This site asks a binder to pair a cluster of acidic side chains, satisfy the polar groups around them and cover the small nonpolar patches in between, all in competition with water. The target is the UPF0235 protein COX00_01150 from the Parcubacteria group, possibly just one domain of it.

Target sequence: MKLSVKVLPNAKRSEIVGWLGSALKIKLSAPPMEGRANNELINFLSDFIHCSKSEVTIERGLSGKLKRITLPIDREELDNLLRAYFSGTGS

Starting minibinder, 86 residues: SKIRRLGRKLQPAQKRLIKAMPPLDRSAANTFQRRVERRGLSALRTAKGQKHTIKLALTLAQAVPRPSPELRRVIRELRGILRRLN

The binder's second helix faces target D74, E76, E77 and N80, while its fourth runs past target H50 toward A84. Every structure and binding outcome here comes from computation, with nothing measured. Replacements are always in the binder, and each mutant is built on and compared with the baseline, the best design so far.

## Mutant 1: positions 31 and 39

With T to S at position 31 and R to Y at position 39, predicted binding deteriorates. In helix 2, serine keeps the hydrogen bond to target N80 but loses threonine's contact with E76. Tyrosine trades a salt bridge to target E55 for a hydrogen bond and packing, and binder R38 loses its bridge to target E77. Weaker charge pairing may be the cost.

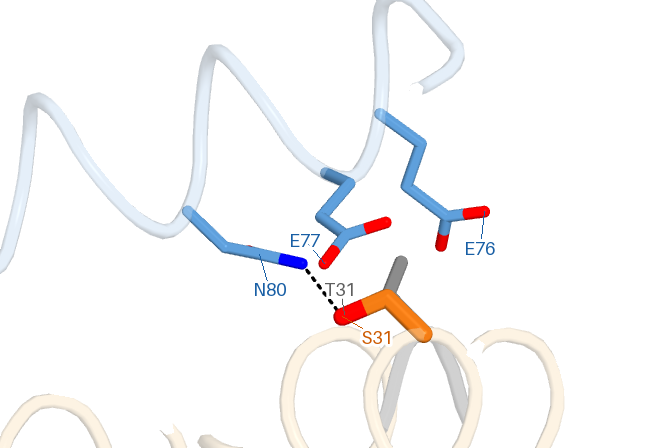
T to S at position 31, with the old side chain gray, the new one orange and target E76, E77 and N80 blue. Each close-up shows one of several predicted models, with close polar atoms joined by dashes; the text follows the consensus of the predictions, so the two can differ.

## Mutant 2: positions 31 and 62

Combining T to S at position 31 with Q to R at position 62 lowers predicted affinity. Serine again gives up target E76, while position 62, in helix 4, has no lasting target contact with either side chain. The contacts do not settle which replacement is responsible.

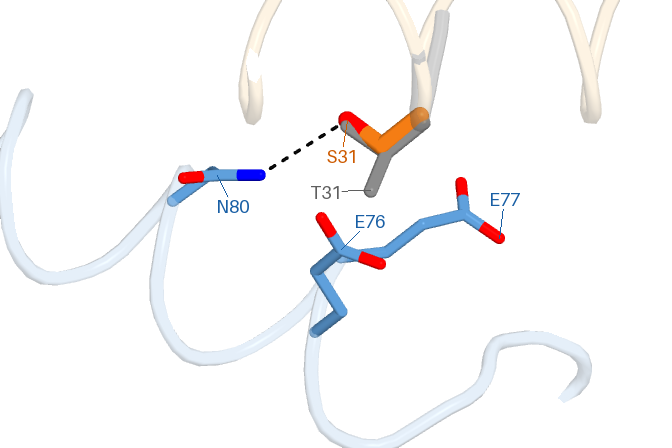
T to S at position 31, beside target E76, E77 and N80.

## Mutant 3: positions 27 and 56

If the binder takes S to E at position 27 and L to D at position 56, the complex is predicted to be far less stable. Binder S27 hydrogen-bonds to target E76 and N80 in the baseline, and binder L56 rests against target H50. The mutant has no reliable pose, plausibly because it brings two carboxylates to an already acidic surface.

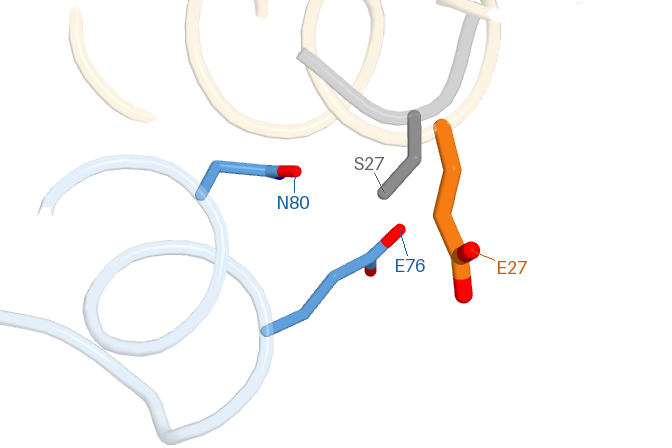
S to E at position 27, overlaid on the baseline pose by target E76 and N80.

## Mutant 4: positions 28 and 52

For A to Q at position 28 with H to V at position 52, modelled binding deteriorates sharply. The original alanine sits against target N80, and the histidine spans target H50, C51 and S52. The mutant cannot be placed with confidence; glutamine may be too long for its spot, or valine too short to cover that loop.

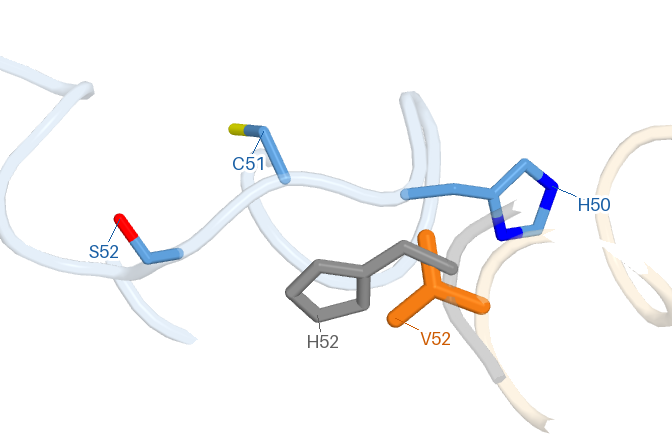
H to V at position 52, with target H50, C51 and S52.

## Mutant 5: positions 38 and 39

Changing R to L at both positions 38 and 39 greatly lowers expected affinity. In the baseline, binder R38 bonds to the target's P72 backbone and pairs with its E77, while binder R39 pairs with target E55. Leucine offers neither a charge nor a side-chain donor, which may explain why no convincing complex emerges.

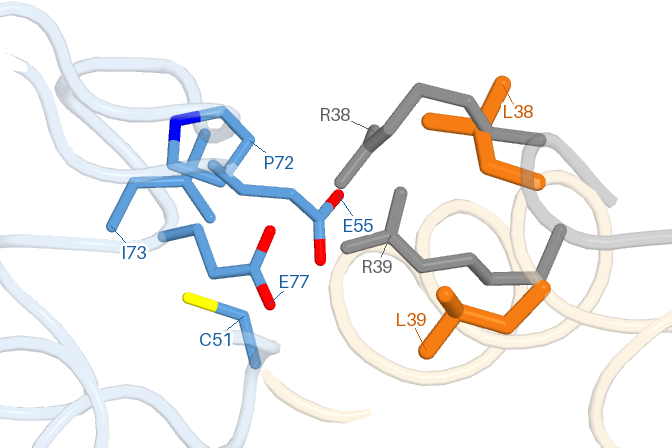
R to L at positions 38 and 39, overlaid on the baseline pose near target E55, P72 and E77.

## Mutant 6: positions 34 and 35

Given R to H at position 34 and R to W at position 35, the computed complex is much less stable. The first arginine normally bridges target D74 and E76; the second pairs with target E77 and bonds to the backbone of I49 and H50. Largely neutral rings probably cannot reproduce that network, and the binder's placement becomes uncertain.

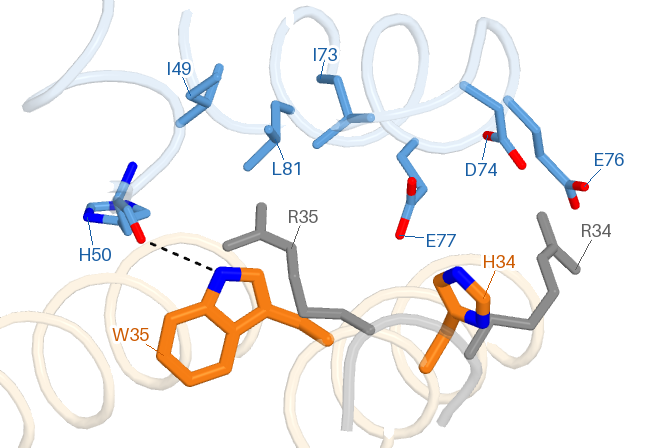
R to H at position 34 and R to W at position 35, near target I49, H50, D74, E76 and E77.

## Mutant 7: positions 22 and 31

With P to G at position 22 and T to S at position 31, predicted binding improves. Position 22, in helix 1, has no persistent target contact before or after, and serine retains target E77 and N80 while dropping E76. The contacts do not explain the gain. Since the same serine appears in two poorer mutants, I suspect glycine lets the backbone settle differently, but it is never tested alone. Both replacements enter the baseline.

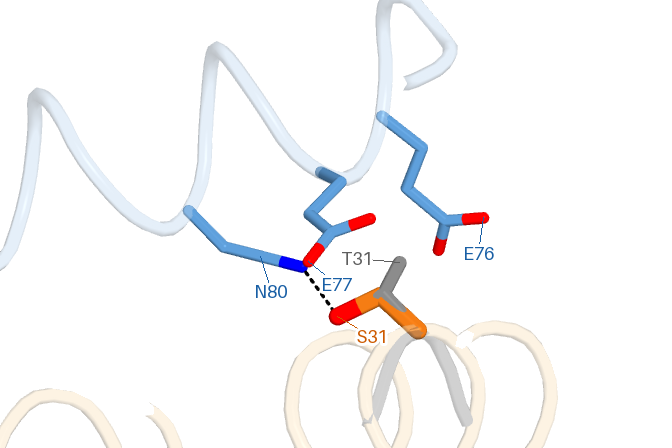
T to S at position 31, facing target E76, E77 and N80.

## Mutant 8: positions 56 and 62

Pairing L to F at position 56 with Q to R at position 62 leaves predicted affinity about unchanged. Phenylalanine keeps leucine's contact with target H50 and also reaches L81, while binder position 62 stays unengaged. Binder R38 gains a salt bridge to target D74. The added contacts bring no clear benefit, so the baseline stands.

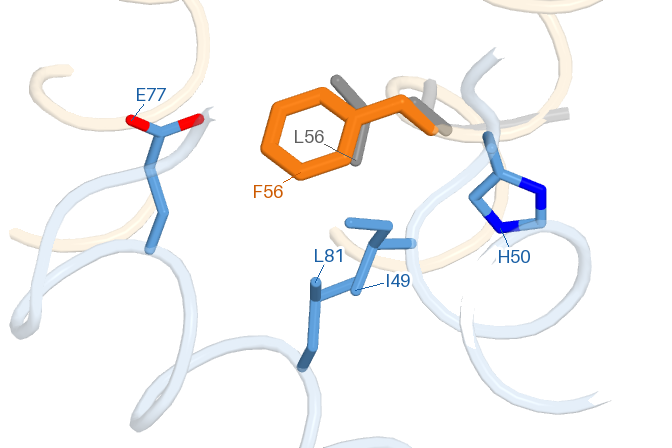
L to F at position 56, among target I49, H50, E77 and L81.

## Mutant 9: positions 34 and 59

Should the binder acquire R to H at position 34 and T to N at position 59, the complex is expected to be far less stable. At stake are arginine's bridges to target D74 and E76 and threonine's hydrogen bond to target H50, and no dependable pose remains. Histidine at 34 again accompanies a large loss, suggesting that the charge matters, though both cases include another replacement.

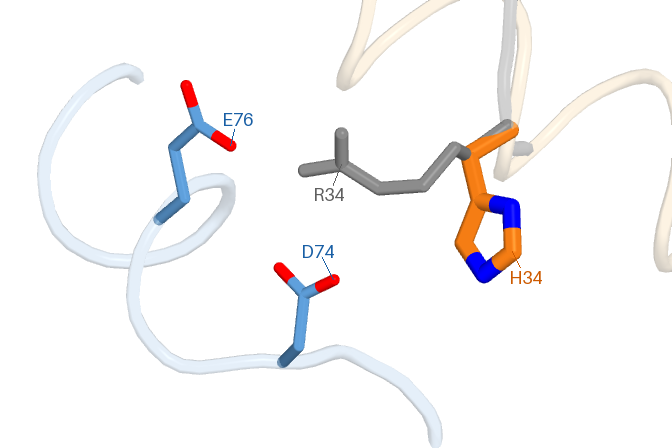
R to H at position 34, overlaid on the baseline pose beside target D74 and E76.

## Mutant 10: positions 56 and 63

For L to E at position 56 with A to V at position 63, computed binding deteriorates severely. The original helix 4 residues touch target H50 and A84, respectively. With the new geometry unresolved, I can only infer that glutamate is repelled by target E77, or that branched valine crowds a close approach between helices.

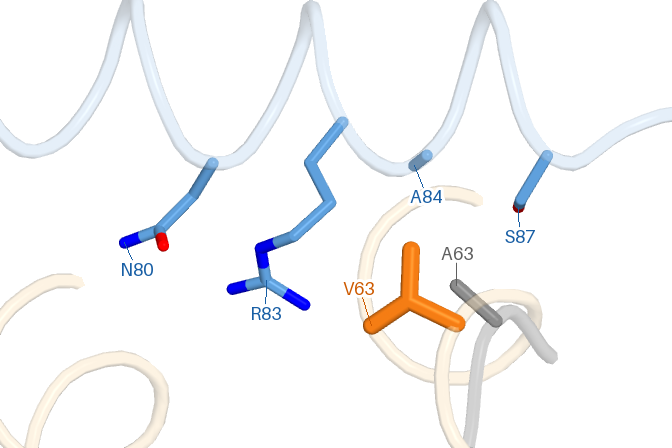
A to V at position 63, overlaid on the baseline pose near target N80, R83, A84 and S87.

## Mutant 11: positions 38 and 48

Introducing R to F at position 38 and K to L at position 48 lowers modelled affinity steeply. Phenylalanine cannot supply arginine's polar bonds to target P72 and E77, and the replaced lysine, in helix 4, lies against target S52 in the baseline. The docking is unreliable, as in the earlier mutant lacking binder R38, which hints that this arginine is an anchor.

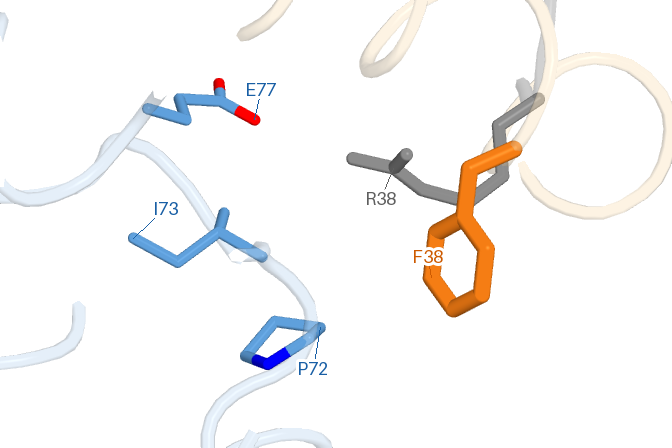
R to F at position 38, with target P72, I73 and E77.

## Mutant 12: positions 48 and 56

If the binder takes K to L at position 48 and L to R at position 56, the predicted complex is much less stable. The old side chains touch target S52 and H50; the new ones cannot be located with confidence. Position 56 may tolerate charge of either sign poorly, although the leucine at 48 could equally be responsible.

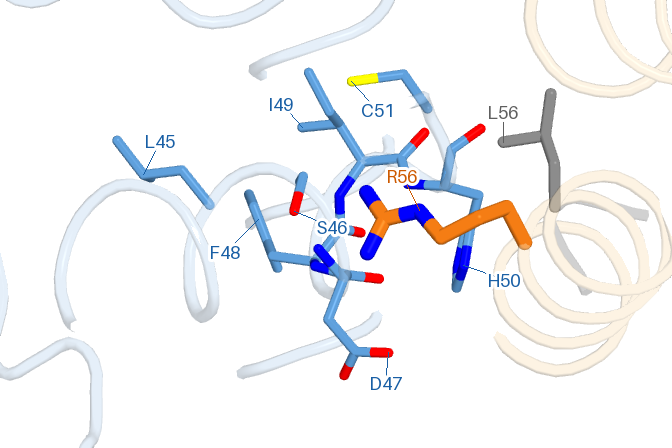
L to R at position 56, overlaid on the baseline pose along target L45 through C51.

## Mutant 13: positions 39 and 56

With R to Y at position 39 and L to Y at position 56, predicted binding improves. Binder Y56 keeps the contact with target H50, adds L81 and hydrogen-bonds to E77, suiting a patch that is partly nonpolar and partly acidic. Binder Y39 replaces the salt bridge to target E55 with packing and a hydrogen bond.

Elsewhere, binder R34 and R38 gain packing against target D74 and P72, respectively, while binder R35 loses its bridge to target E77 and binder H52 leaves target S52. Tyrosine at 39 also appears in the poorer first mutant, so position 56 is the likelier contributor, but the backgrounds differ. Both tyrosines are carried forward.

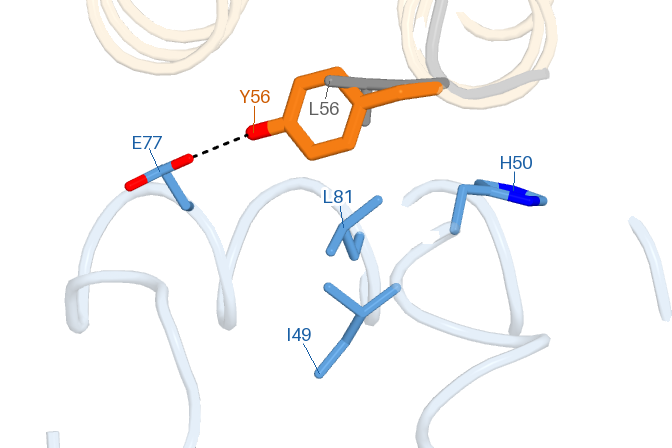
L to Y at position 56, among target I49, H50, E77 and L81.

## Mutant 14: positions 31 and 55

Combining S to R at position 31 with K to Q at position 55 greatly lowers computed affinity. The serine fits against target E77 and bonds to N80, and the lysine flanks target H50. No trustworthy arrangement is found for the mutant. Despite the nearby acids, arginine may simply be too large here, though glutamine's share is unknown.

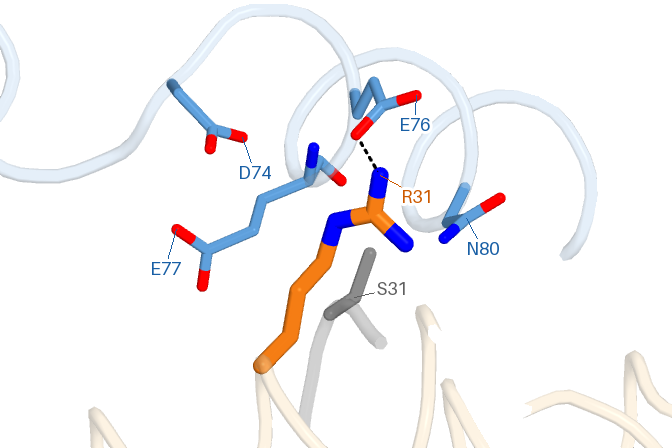
S to R at position 31, near target D74, E76, E77 and N80.

## Mutant 15: positions 55 and 60

Given K to R at position 55 and L to F at position 60, the modelled complex is less stable. Arginine touches target H50 as lysine does. Phenylalanine adds target L81 to leucine's contact with N80, but binder A63 loses target A84, so the larger ring may prop that part of helix 4 away.

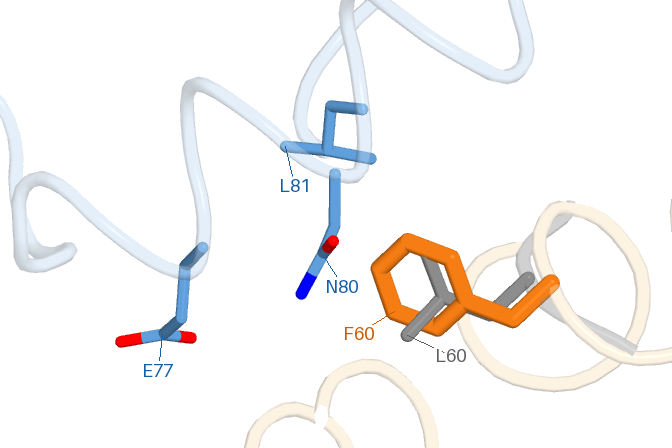
L to F at position 60, beside target E77, N80 and L81.

## Mutant 16: positions 27 and 60

For S to L at position 27 with L to W at position 60, expected binding deteriorates drastically. Leucine lacks the hydroxyl that serine offers target E76 and N80, and tryptophan adds bulk where binder L60 meets target N80. Lost hydrogen bonds, crowding or both could account for the absence of a credible pose.

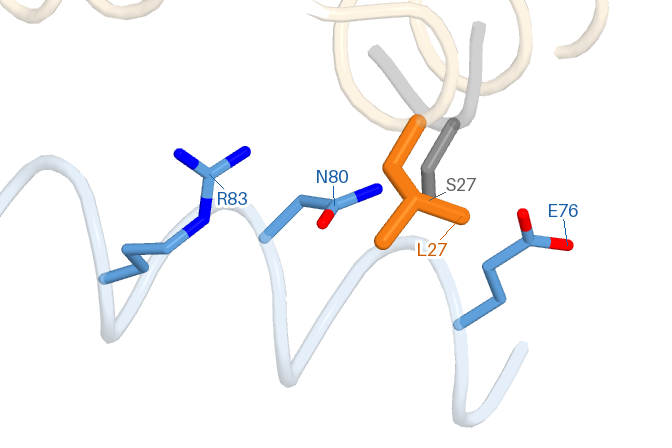
S to L at position 27, with target E76, N80 and R83.

## Mutant 17: positions 12 and 37

Introducing P to R at position 12 and E to N at position 37 keeps predicted affinity roughly level. These sites, in helices 1 and 2, make no consistent target contact in either form. Raising the net positive charge away from the interface seems to offer little, and neither replacement is kept.

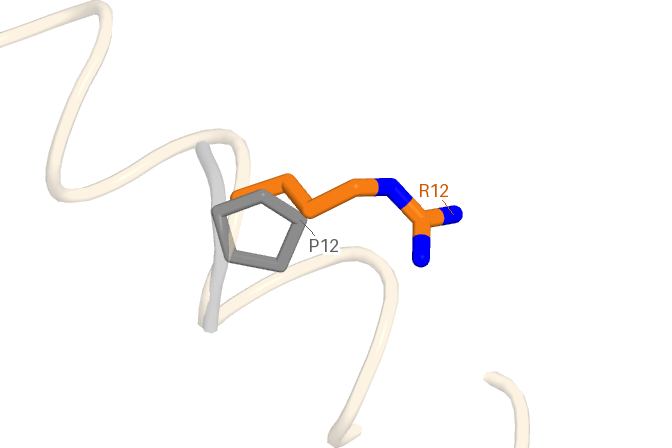
P to R at position 12, with no target residue near enough to draw.

## Mutant 18: positions 55 and 56

If the binder takes K to R at position 55 and Y to F at position 56, the complex is predicted to be about as stable as before. Both positions still touch target H50, and phenylalanine retains target L81 while losing the hydrogen bond to E77. The hydroxyl therefore looks dispensable, unless arginine compensates. The baseline is retained.

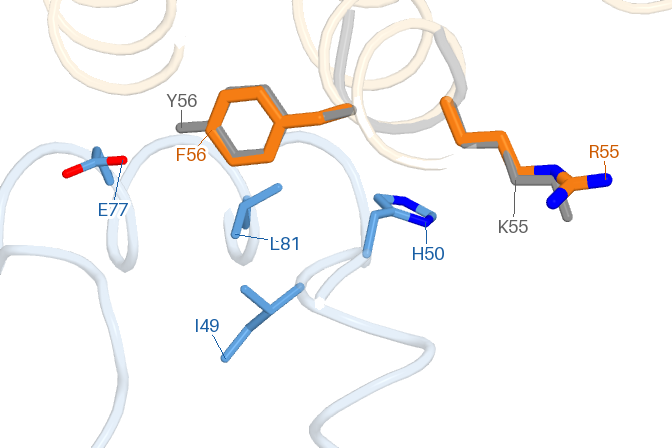
K to R at position 55 and Y to F at position 56, near target I49, H50, E77 and L81.

## What the target favors

The best design is mutant 13, with a confidently modelled interface and far better predicted binding than the start. It carries P to G at position 22, T to S at position 31, R to Y at position 39 and L to Y at position 56.

Final sequence: SKIRRLGRKLQPAQKRLIKAMGPLDRSAANSFQRRVERYGLSALRTAKGQKHTIKYALTLAQAVPRPSPELRRVIRELRGILRRLN

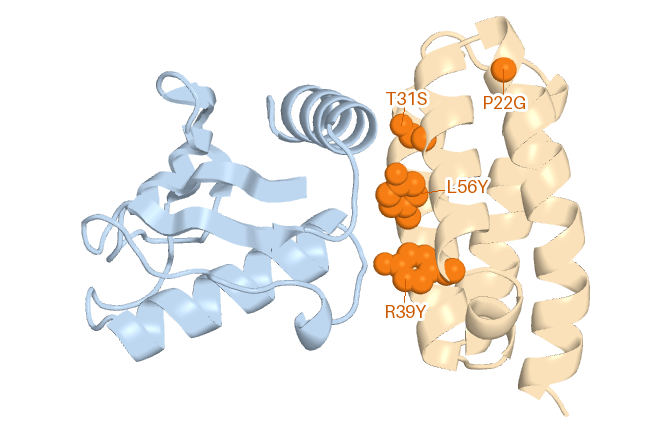
The final complex, with the target pale blue, the binder pale orange and side chains that differ from the start as orange spheres.

On binder helix 2, the predictions favor small hydroxyl-bearing residues at 27 and 31, bonding to target N80, followed by arginines at 34, 35 and 38. These arginines pair with target D74, E76 and E77 and bond to the backbone of target I49, H50 and P72. On either side, binder Y39 meets target E55, and binder D25, in a loop, pairs with target R83.

On helix 4, they favor surrounding target H50 with binder H52, K55, T59 and an aromatic ring at 56 that also reaches target L81, while binder L60 and A63 stay modest in size. Glycine at 22 belongs to the favored combination for reasons the contacts do not reveal.

Because replacements come in pairs, the cautions are inferences: avoid removing the arginines at 34, 35 and 38, putting charge at 56, or adding bulk at 27, 28, 31, 60 and 63.